The starting design is a 64-residue helical minibinder that lies across a largely nonpolar patch on thioredoxin from Rhizopus. Every verdict on binding here comes from a calculation on a predicted structure, and neither structures nor outcomes have been measured.

Target sequence: MPGFTVPKDAADLNQILNNNKYVVIDFTATWCGPCRMITPILEQLSAKFENVVFVKVDVDELSDIAQEYAVRAMPTLYFMRDGEKVDDIVGANPGAITTKLQNLVA

Starting binder sequence: NKRRLLRKLKTVDDAFDYIEKEGYQEALGEFLLANAEEFDFNPAEFTDEDAYEILIKFLEKLLQ

In silico complex, binder last:
């Protein structure tokens, strides 16, 4: 996956969050039509926001992580700064994603 | 003939698979961002038919 980091487990995700000031977590699923639409958008944005780590969490493969983060719908984006959630989006408007990314790194 | 080729893409998965096979994912991302205010990807309101129509519009523009 160009532009995405895929954690091996919860411990790996915690290391990513500890080692990177800006992280966006994309909670996704293979059965999720809107998730297939959002992926090329996030890939494009990852090239524009090189100081943000884009993490992909498949809720079926990494269900413990999805449960810990209380994810109830797909896609869900969590915007993380210094290891803490500062914003989220359930669903996607590409403009809303860009705006929240700009706010994240501001 | 690009129109005849696109008529062979009958489902949203066919369109996504074609885009992936041809390497158009980056162009799709640019298209979606350029038209961001017109799209709302709310899972409760967004159908496969909606996605299919968007993907076909993208391919028609790309391949015109």
């Amino acid at each position: 996956m160009p532009g995405f980091t895929v954690p091996k487990d919860a411990a790996d995700l915690n290391q990513i969050l500890n080692n990177n000031k800006y992280v966006v977590i994309d909670f996704t699923a293979t059965w999720c039509g809107p998730c297939r639409m959002i992926t090329p958008i996030l890939e494009q944005l990852s090239a524009k926001f090189e100081n943000v780590v884009f993490v992909k969490v498949d809720v079926d493969e990494l269900s413990d992580i999805a449960q810990e983060y209380a994810v109830r719908a797909m896609p869900t984006l969590y915007f993380m700064r210094d290891g803490e959630k500062v914003d989220d989006i359930v669903g996607a408007n590409p403009g809303a994603i860009t705006t929240k990314l700009q706010n994240l790194v501001a | 003939n690009k129109r005849r080729l696109l008529r062979k893409l009958k489902t949203v998965d066919d369109a996504f698979d074609y885009i992936e096979k041809e390497g158009y994912q980056e162009a799709l991302g640019e298209f979606l961002l350029a038209n961001a205010e017109e799209f709302d990807f709310n899972p409760a309101e967004f159908t496969d038919e909606d996605a299919y129509e968007i993907l076909i519009k993208f391919l028609e523009k790309l391949l015109q």

From the binder's second helix, Asp13, Asp17 and Glu20 form salt bridges with target Arg36, while Phe16 rests against Arg36 and Met37. The third helix lays Leu28, Glu30, Leu32 and Leu33 along the target's helical stretch from Met37 to Leu45. Binder Phe41 reaches target Met37, Ala92 and Pro94. In the binder's next loop, Pro43 meets target Gly91 and Phe46 meets Pro34, while Ile54 and Leu55 of the fourth helix close over Met37. Each mutant is made from the running best, initially this design, and compared with it.

What does E30K+A51I do, given that binder Glu30 lies against target Gln44 and Ala51, in the fourth helix, only grazes target Met37? Predicted affinity is higher, and this mutant becomes the running best. Lys30 keeps the Gln44 contact and Ile51 reaches target Gly33 and Pro34, although binder Leu55 leaves Met37. The larger nonpolar side chain plausibly covers surface that alanine cannot reach, but either mutation could account for the gain.

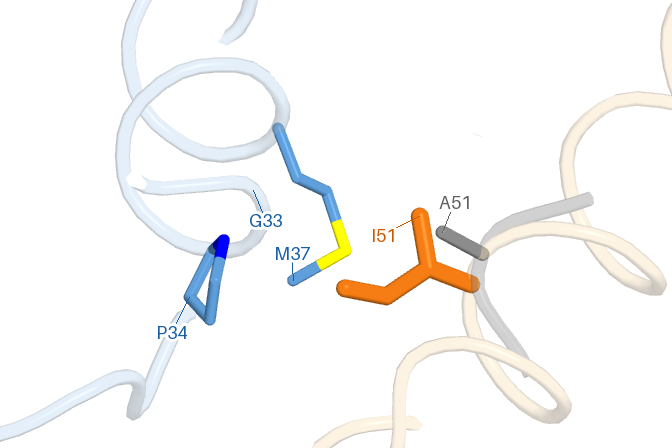
A51I beside target Gly33, Pro34 and Met37, with the old side chain gray, the new one orange and the target's residues blue. Only one of the repeated predictions is pictured each time, with dashes for its possible hydrogen bonds; the text counts only contacts that most of the models share.

In the running best, Phe16 sits against target Arg36 and Met37, Lys30 against Gln44, and Phe46 now against Met37 and Ala92. How does F16Y+K30Y+F46E fare? It is predicted to be very harmful and is dropped. Tyr16 adds a hydrogen bond to the target's Met37 backbone and Tyr30 makes one to Gln44, but Glu46 has no lasting hold on the target. Replacing a ring on nonpolar surface with a charge may cost more than those bonds repay.

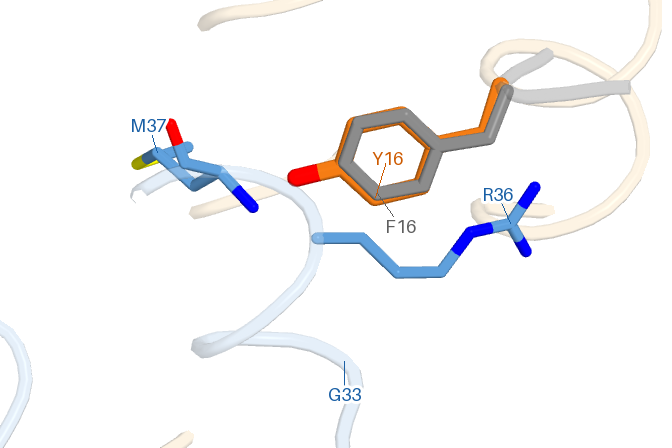
F16Y with target Gly33, Arg36 and Met37.

What about F16N+D17N+F39D, which alters the ring on target Arg36 and Met37, a salt bridge to Arg36, and a third-helix ring resting on target Pro94? Predicted affinity is far lower, so the running best stands. Asn16 hydrogen-bonds to the target's Gly33 backbone and still meets Arg36, but leaves Met37. Asn17 offers Arg36 only a neutral hydrogen bond, and Asp39 loses Pro94. Binder Val12 and Phe46 pick up contacts, which apparently cannot offset the lost charge pairing and nonpolar cover.

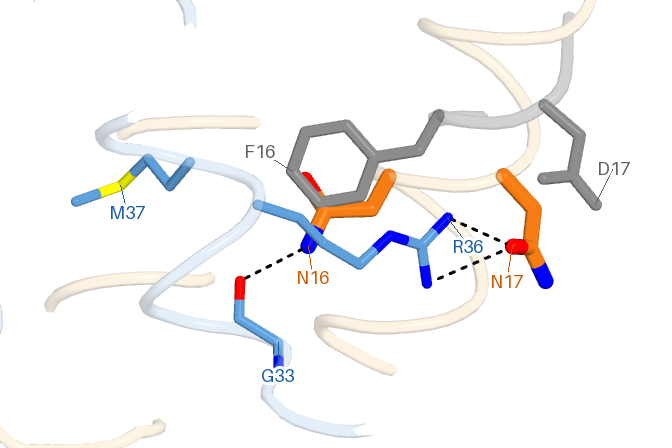
F16N+D17N with target Gly33, Arg36 and Met37.

Does A34E matter, at a third-helix position that makes no regular contact with the target? The mutation is predicted to be harmless, with no clear benefit, and is not kept. Glu34 stays clear of the target too, so its charge probably just faces solvent.

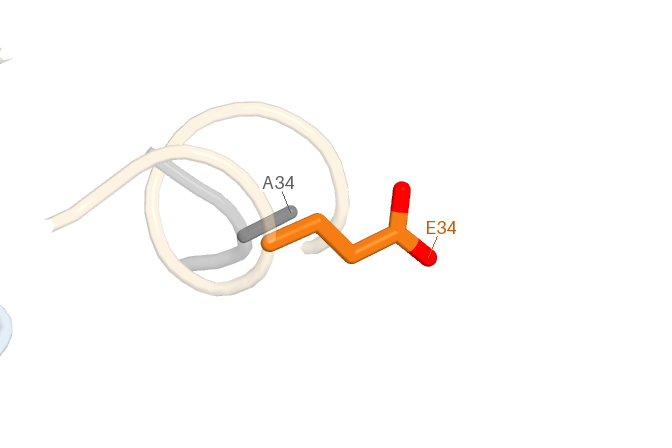
A34E, with no target residue near enough to be drawn.

Early in the third helix, Gln25 leans on target Pro40 and Glu26 brushes target Gln44. What follows from Q25E+E26L? Predicted affinity is lower, and both mutations are discarded. Glu25 only skims target Pro40 and Glu43, Leu26 only skims Glu43 and Gln44, and binder Lys30 loses Gln44. Repulsion between Glu25 and the target's Glu43 may loosen this edge, though neither mutation is tested alone.

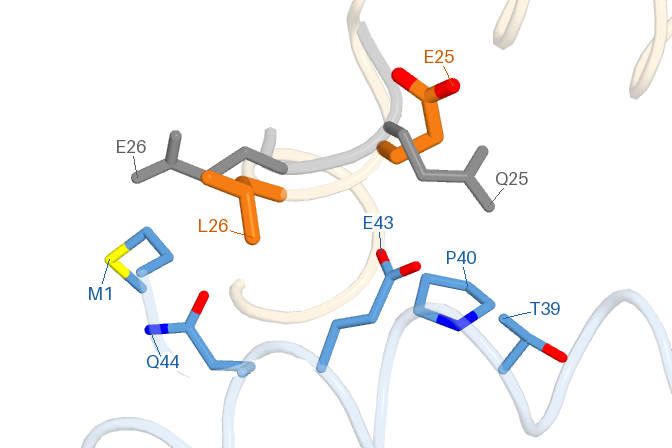
Q25E+E26L near target Thr39, Pro40, Glu43 and Gln44.

How does the design respond to L28Y+K30L+F46W, where Leu28 touches target Pro40, Lys30 touches Gln44, and Phe46 touches Met37 and Ala92? The combination is predicted to be strongly harmful and goes no further. Tyr28 keeps Pro40 and hydrogen-bonds to the target's Met37 backbone. Leu30 keeps Gln44, while Trp46 stays on Met37 and hydrogen-bonds to the Ala92 backbone. These contacts do not explain the drop, although the bulkier rings may be hard to accommodate.

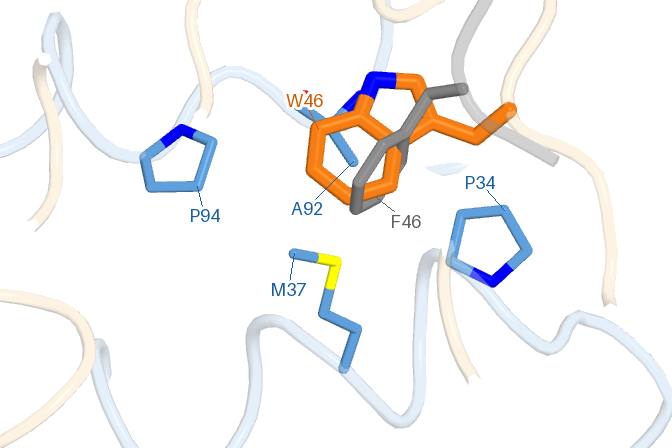
F46W among target Pro34, Met37, Ala92 and Pro94.

What happens with Q25F+L32F, which replaces the glutamine on target Pro40 and the leucine on target Met37 and Ile41? The mutant has lower predicted affinity and is set aside. Yet Phe25 spreads over target Thr39, Pro40 and Glu43, and Phe32 adds Pro40 to the leucine's partners. Touching more residues need not mean fitting better, and a rigid ring at 32 might crowd a place that leucine already fills.

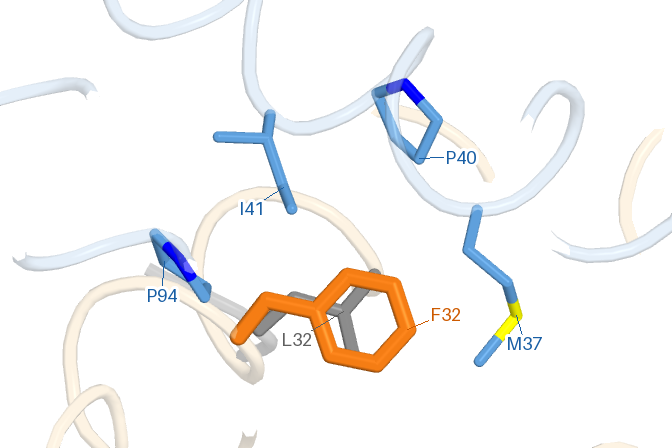
L32F with target Met37, Pro40, Ile41 and Pro94.

Phe16 covers target Arg36 and Met37, Phe39 covers Pro94, and Ile51 covers Gly33 and Pro34. Where does F16Y+F39V+I51M leave the design? Predicted affinity is lower, and the running best is unchanged. Tyr16 again hydrogen-bonds to the target's Met37 backbone and Met51 extends to Met37, but Val39 hardly reaches Pro94. Valine may be too short here. Tyr16 is also a suspect, since both mutants containing it lose ground.

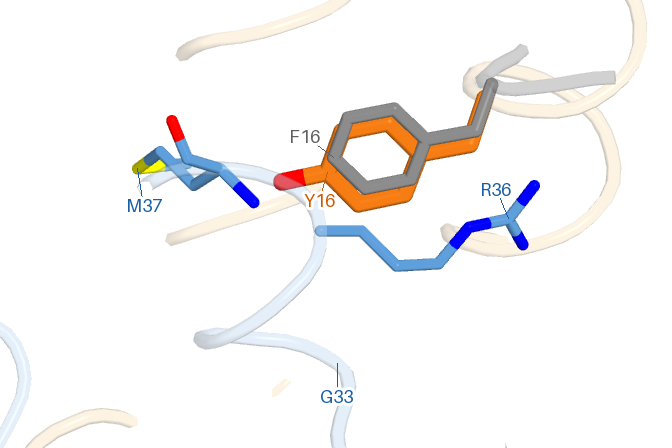
F16Y next to target Gly33, Arg36 and Met37.

What is the effect of D40S+P43G, with Asp40, late in the third helix, glancing off target Asn93 and loop residue Pro43 resting on target Gly91? The pair is predicted to be helpful and is carried forward. Ser40 hydrogen-bonds to the target's Gly95 backbone, Gly43 lightly touches Asn93, and binder Phe46 gains Pro94. A small hydroxyl may approach the backbone more easily than a carboxylate, and glycine may let the loop resettle, but their shares cannot be separated.

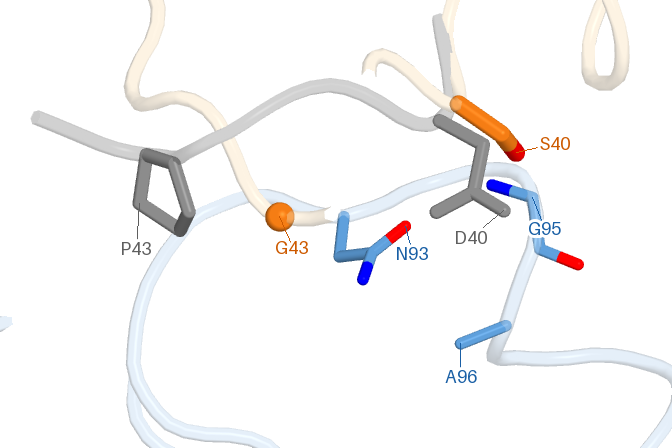
P43G+D40S near target Asn93, Gly95 and Ala96, with the old binder laid onto the new pose.

Binder Phe41, part of the starting interface, has no consistent target contact in the running best. What does F41K do? Predicted affinity is higher, and Lys41 is kept. The lysine does not engage the target either, so contacts leave the gain unexplained. Perhaps a polar side chain suits this position once the ring has no target surface to cover.

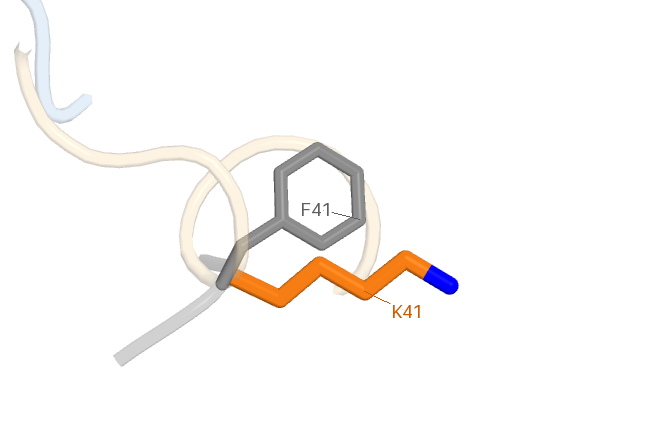
F41K, with no target residue within drawing range.

How does E26A+F39L+A44G turn out, when Glu26 just brushes target Gln44, Phe39 sits on Pro94 and loop residue Ala44 sits on Gly91? This set is predicted to be helpful and gives a new running best. Ala26 still brushes Gln44, Leu39 holds Pro94, and Gly44 skims target Gly91, Ala92 and Asn93. Leucine keeps a nonpolar contact that valine and aspartate largely or wholly give up. Removing an acid near target Glu43 or freeing the loop could also contribute.

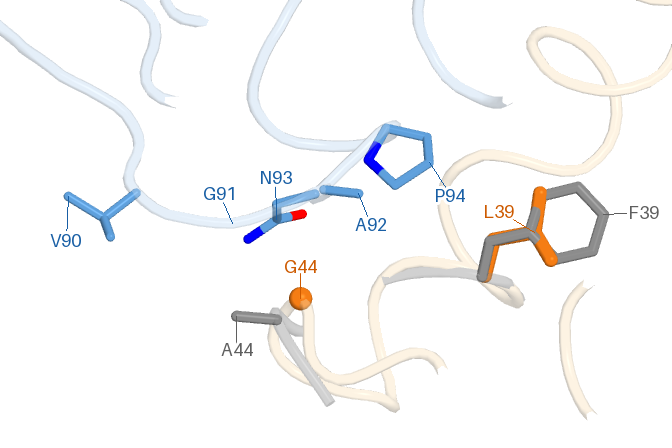
A44G+F39L along the target stretch from Val90 to Pro94.

Is anything altered by E49D, at a fourth-helix glutamate that stays off the target? Predicted affinity is about the same, and Glu49 remains. Asp49 carries the same charge and also finds no partner, which probably explains the indifference.

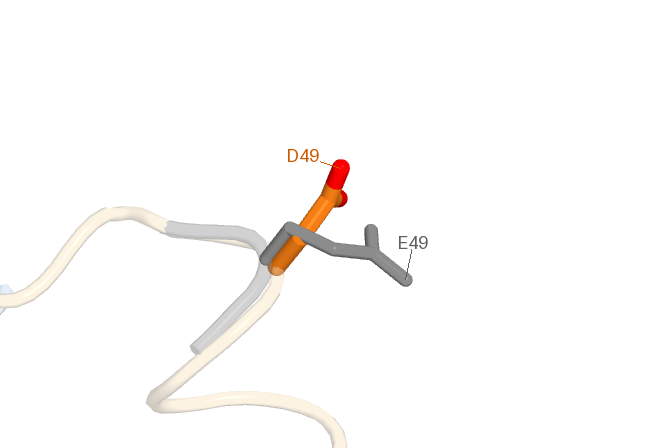
E49D, with no target residue close enough to show.

Third-helix Ala36 rests on target Pro94, Phe46 rests on Met37 and Ala92, and Tyr52 has no regular target contact. What comes of A36P+F46P+Y52L? It is predicted to be harmful and is not adopted. Pro36 only grazes target Pro94 and Gly95, Pro46 shifts to Pro34, and Leu52 stays off the target. Binder Leu39 and Glu45 gain contacts, but Asp17 and Glu20 lose their salt bridges to target Arg36, and Ser40 loses a hydrogen bond that the running best makes to target Asn93. Such scattered changes suggest that the binder has shifted.

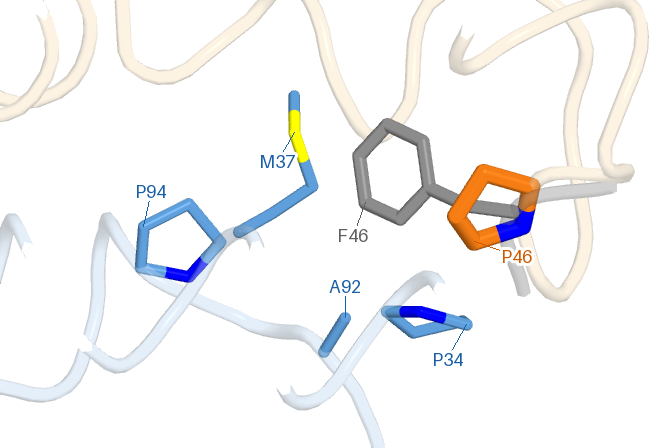
F46P with target Pro34, Met37, Ala92 and Pro94.

What does A36P do alone, replacing only the alanine on target Pro94? Predicted affinity is lower, so Ala36 stays. Pro36 does not hold the target, Ser40 loses its hydrogen bonds to target Asn93 and Gly95, and Ile51 leaves Gly33, despite new contacts for binder Leu39 and Phe46. Proline cannot donate a backbone hydrogen bond, and it probably distorts the helical turn that positions Ser40.

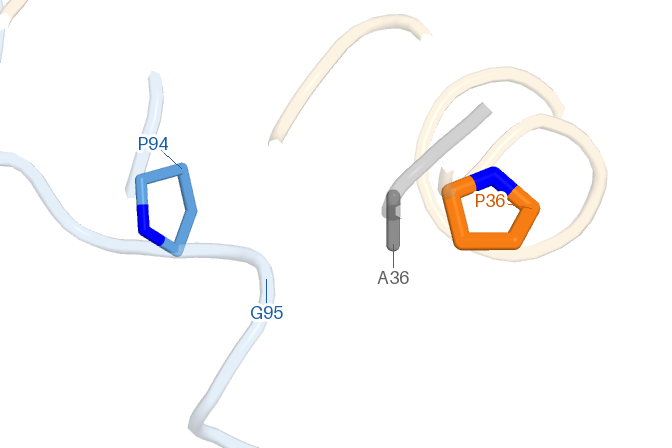
A36P beside target Pro94 and Gly95.

In mid-third helix, Gly29 lies lightly against target Pro40, Ile41 and Gln44, and Lys30 meets Gln44. How does G29Q+K30R compare? Predicted affinity is far lower, and the mutant is rejected. The complex cannot be modelled reliably, so no new contacts can be described. Glycine may be what lets the two helices approach closely, leaving no room for glutamine, but Arg30 cannot be excluded as a cause.

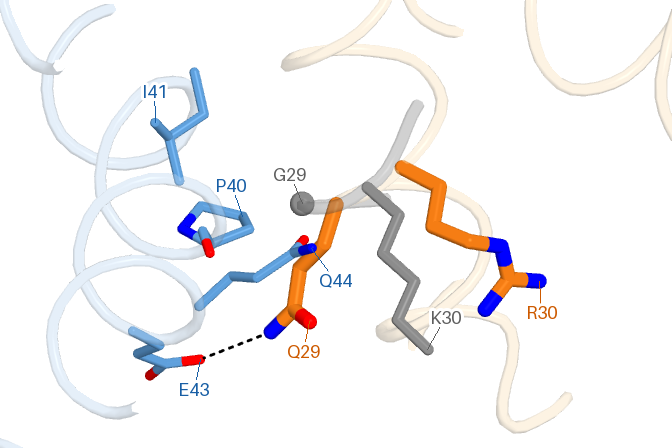
G29Q+K30R with target Pro40, Ile41, Glu43 and Gln44.

What results from A36P+E49D, which changes the alanine on target Pro94 and the glutamate that stays off the target? The pairing is predicted to be harmful, and the running best is retained. Neither new residue holds the target. Binder Leu39 gains target Gly95, but Leu32 leaves Met37 and Ser40 again loses Asn93 and Gly95. Since E49D alone makes little difference and A36P alone lowers predicted affinity, the proline is the likely cause.

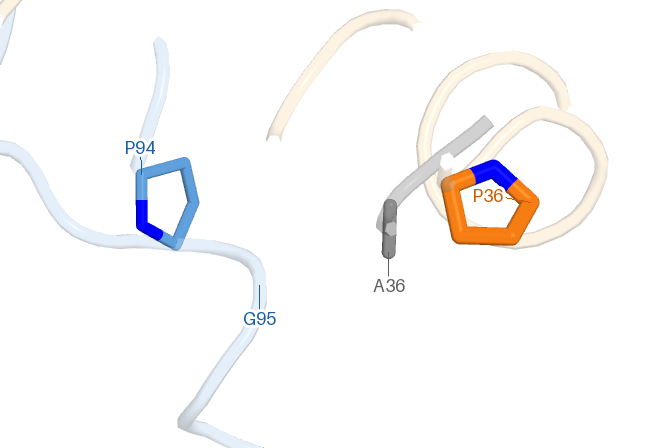
A36P near target Pro94 and Gly95.

The overall best design carries E26A+E30K+F39L+D40S+F41K+P43G+A44G+A51I. Its predicted affinity is far higher than that of the starting design, and its interface is modelled with confidence.

Final binder sequence: NKRRLLRKLKTVDDAFDYIEKEGYQAALGKFLLANAEELSKNGGEFTDEDIYEILIKFLEKLLQ

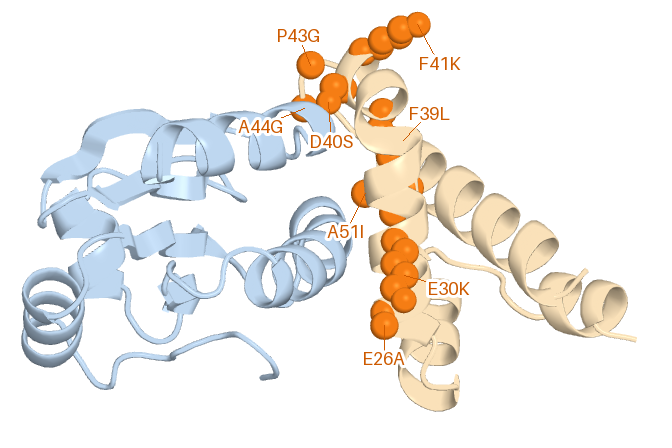
The whole final complex, with the target pale blue, the binder pale orange and the side chains that differ from the start as orange spheres.

Against this target, the predictions favor acidic side chains at binder positions 13, 17 and 20 around target Arg36, beside a nonpolar core. In that core, Phe16, Leu32 and Phe46 surround target Met37, Leu28 and Leu33 follow the helix from Pro40 to Leu45, and Ile51 covers Gly33 and Pro34. Lys30 accompanies target Gln44. Target Pro94 is suited by Ala36 and Leu39, with the small, polar Ser40 hydrogen-bonding to Asn93 and the Gly95 backbone. Lysine is favored over phenylalanine at 41 once that position has left the interface, and Ala26, Gly43 and Gly44 arrive in helpful combinations.

The clearest thing to avoid is proline at 36. On weaker evidence from combined mutations, the predictions also disfavor replacing Phe16 or Phe46, neutralizing Asp17, putting a short or charged residue at 39, and adding bulk at 28, 29 or 32. They favor a close nonpolar fit edged by suitable polar partners over extra hydrogen bonds or larger side chains as such.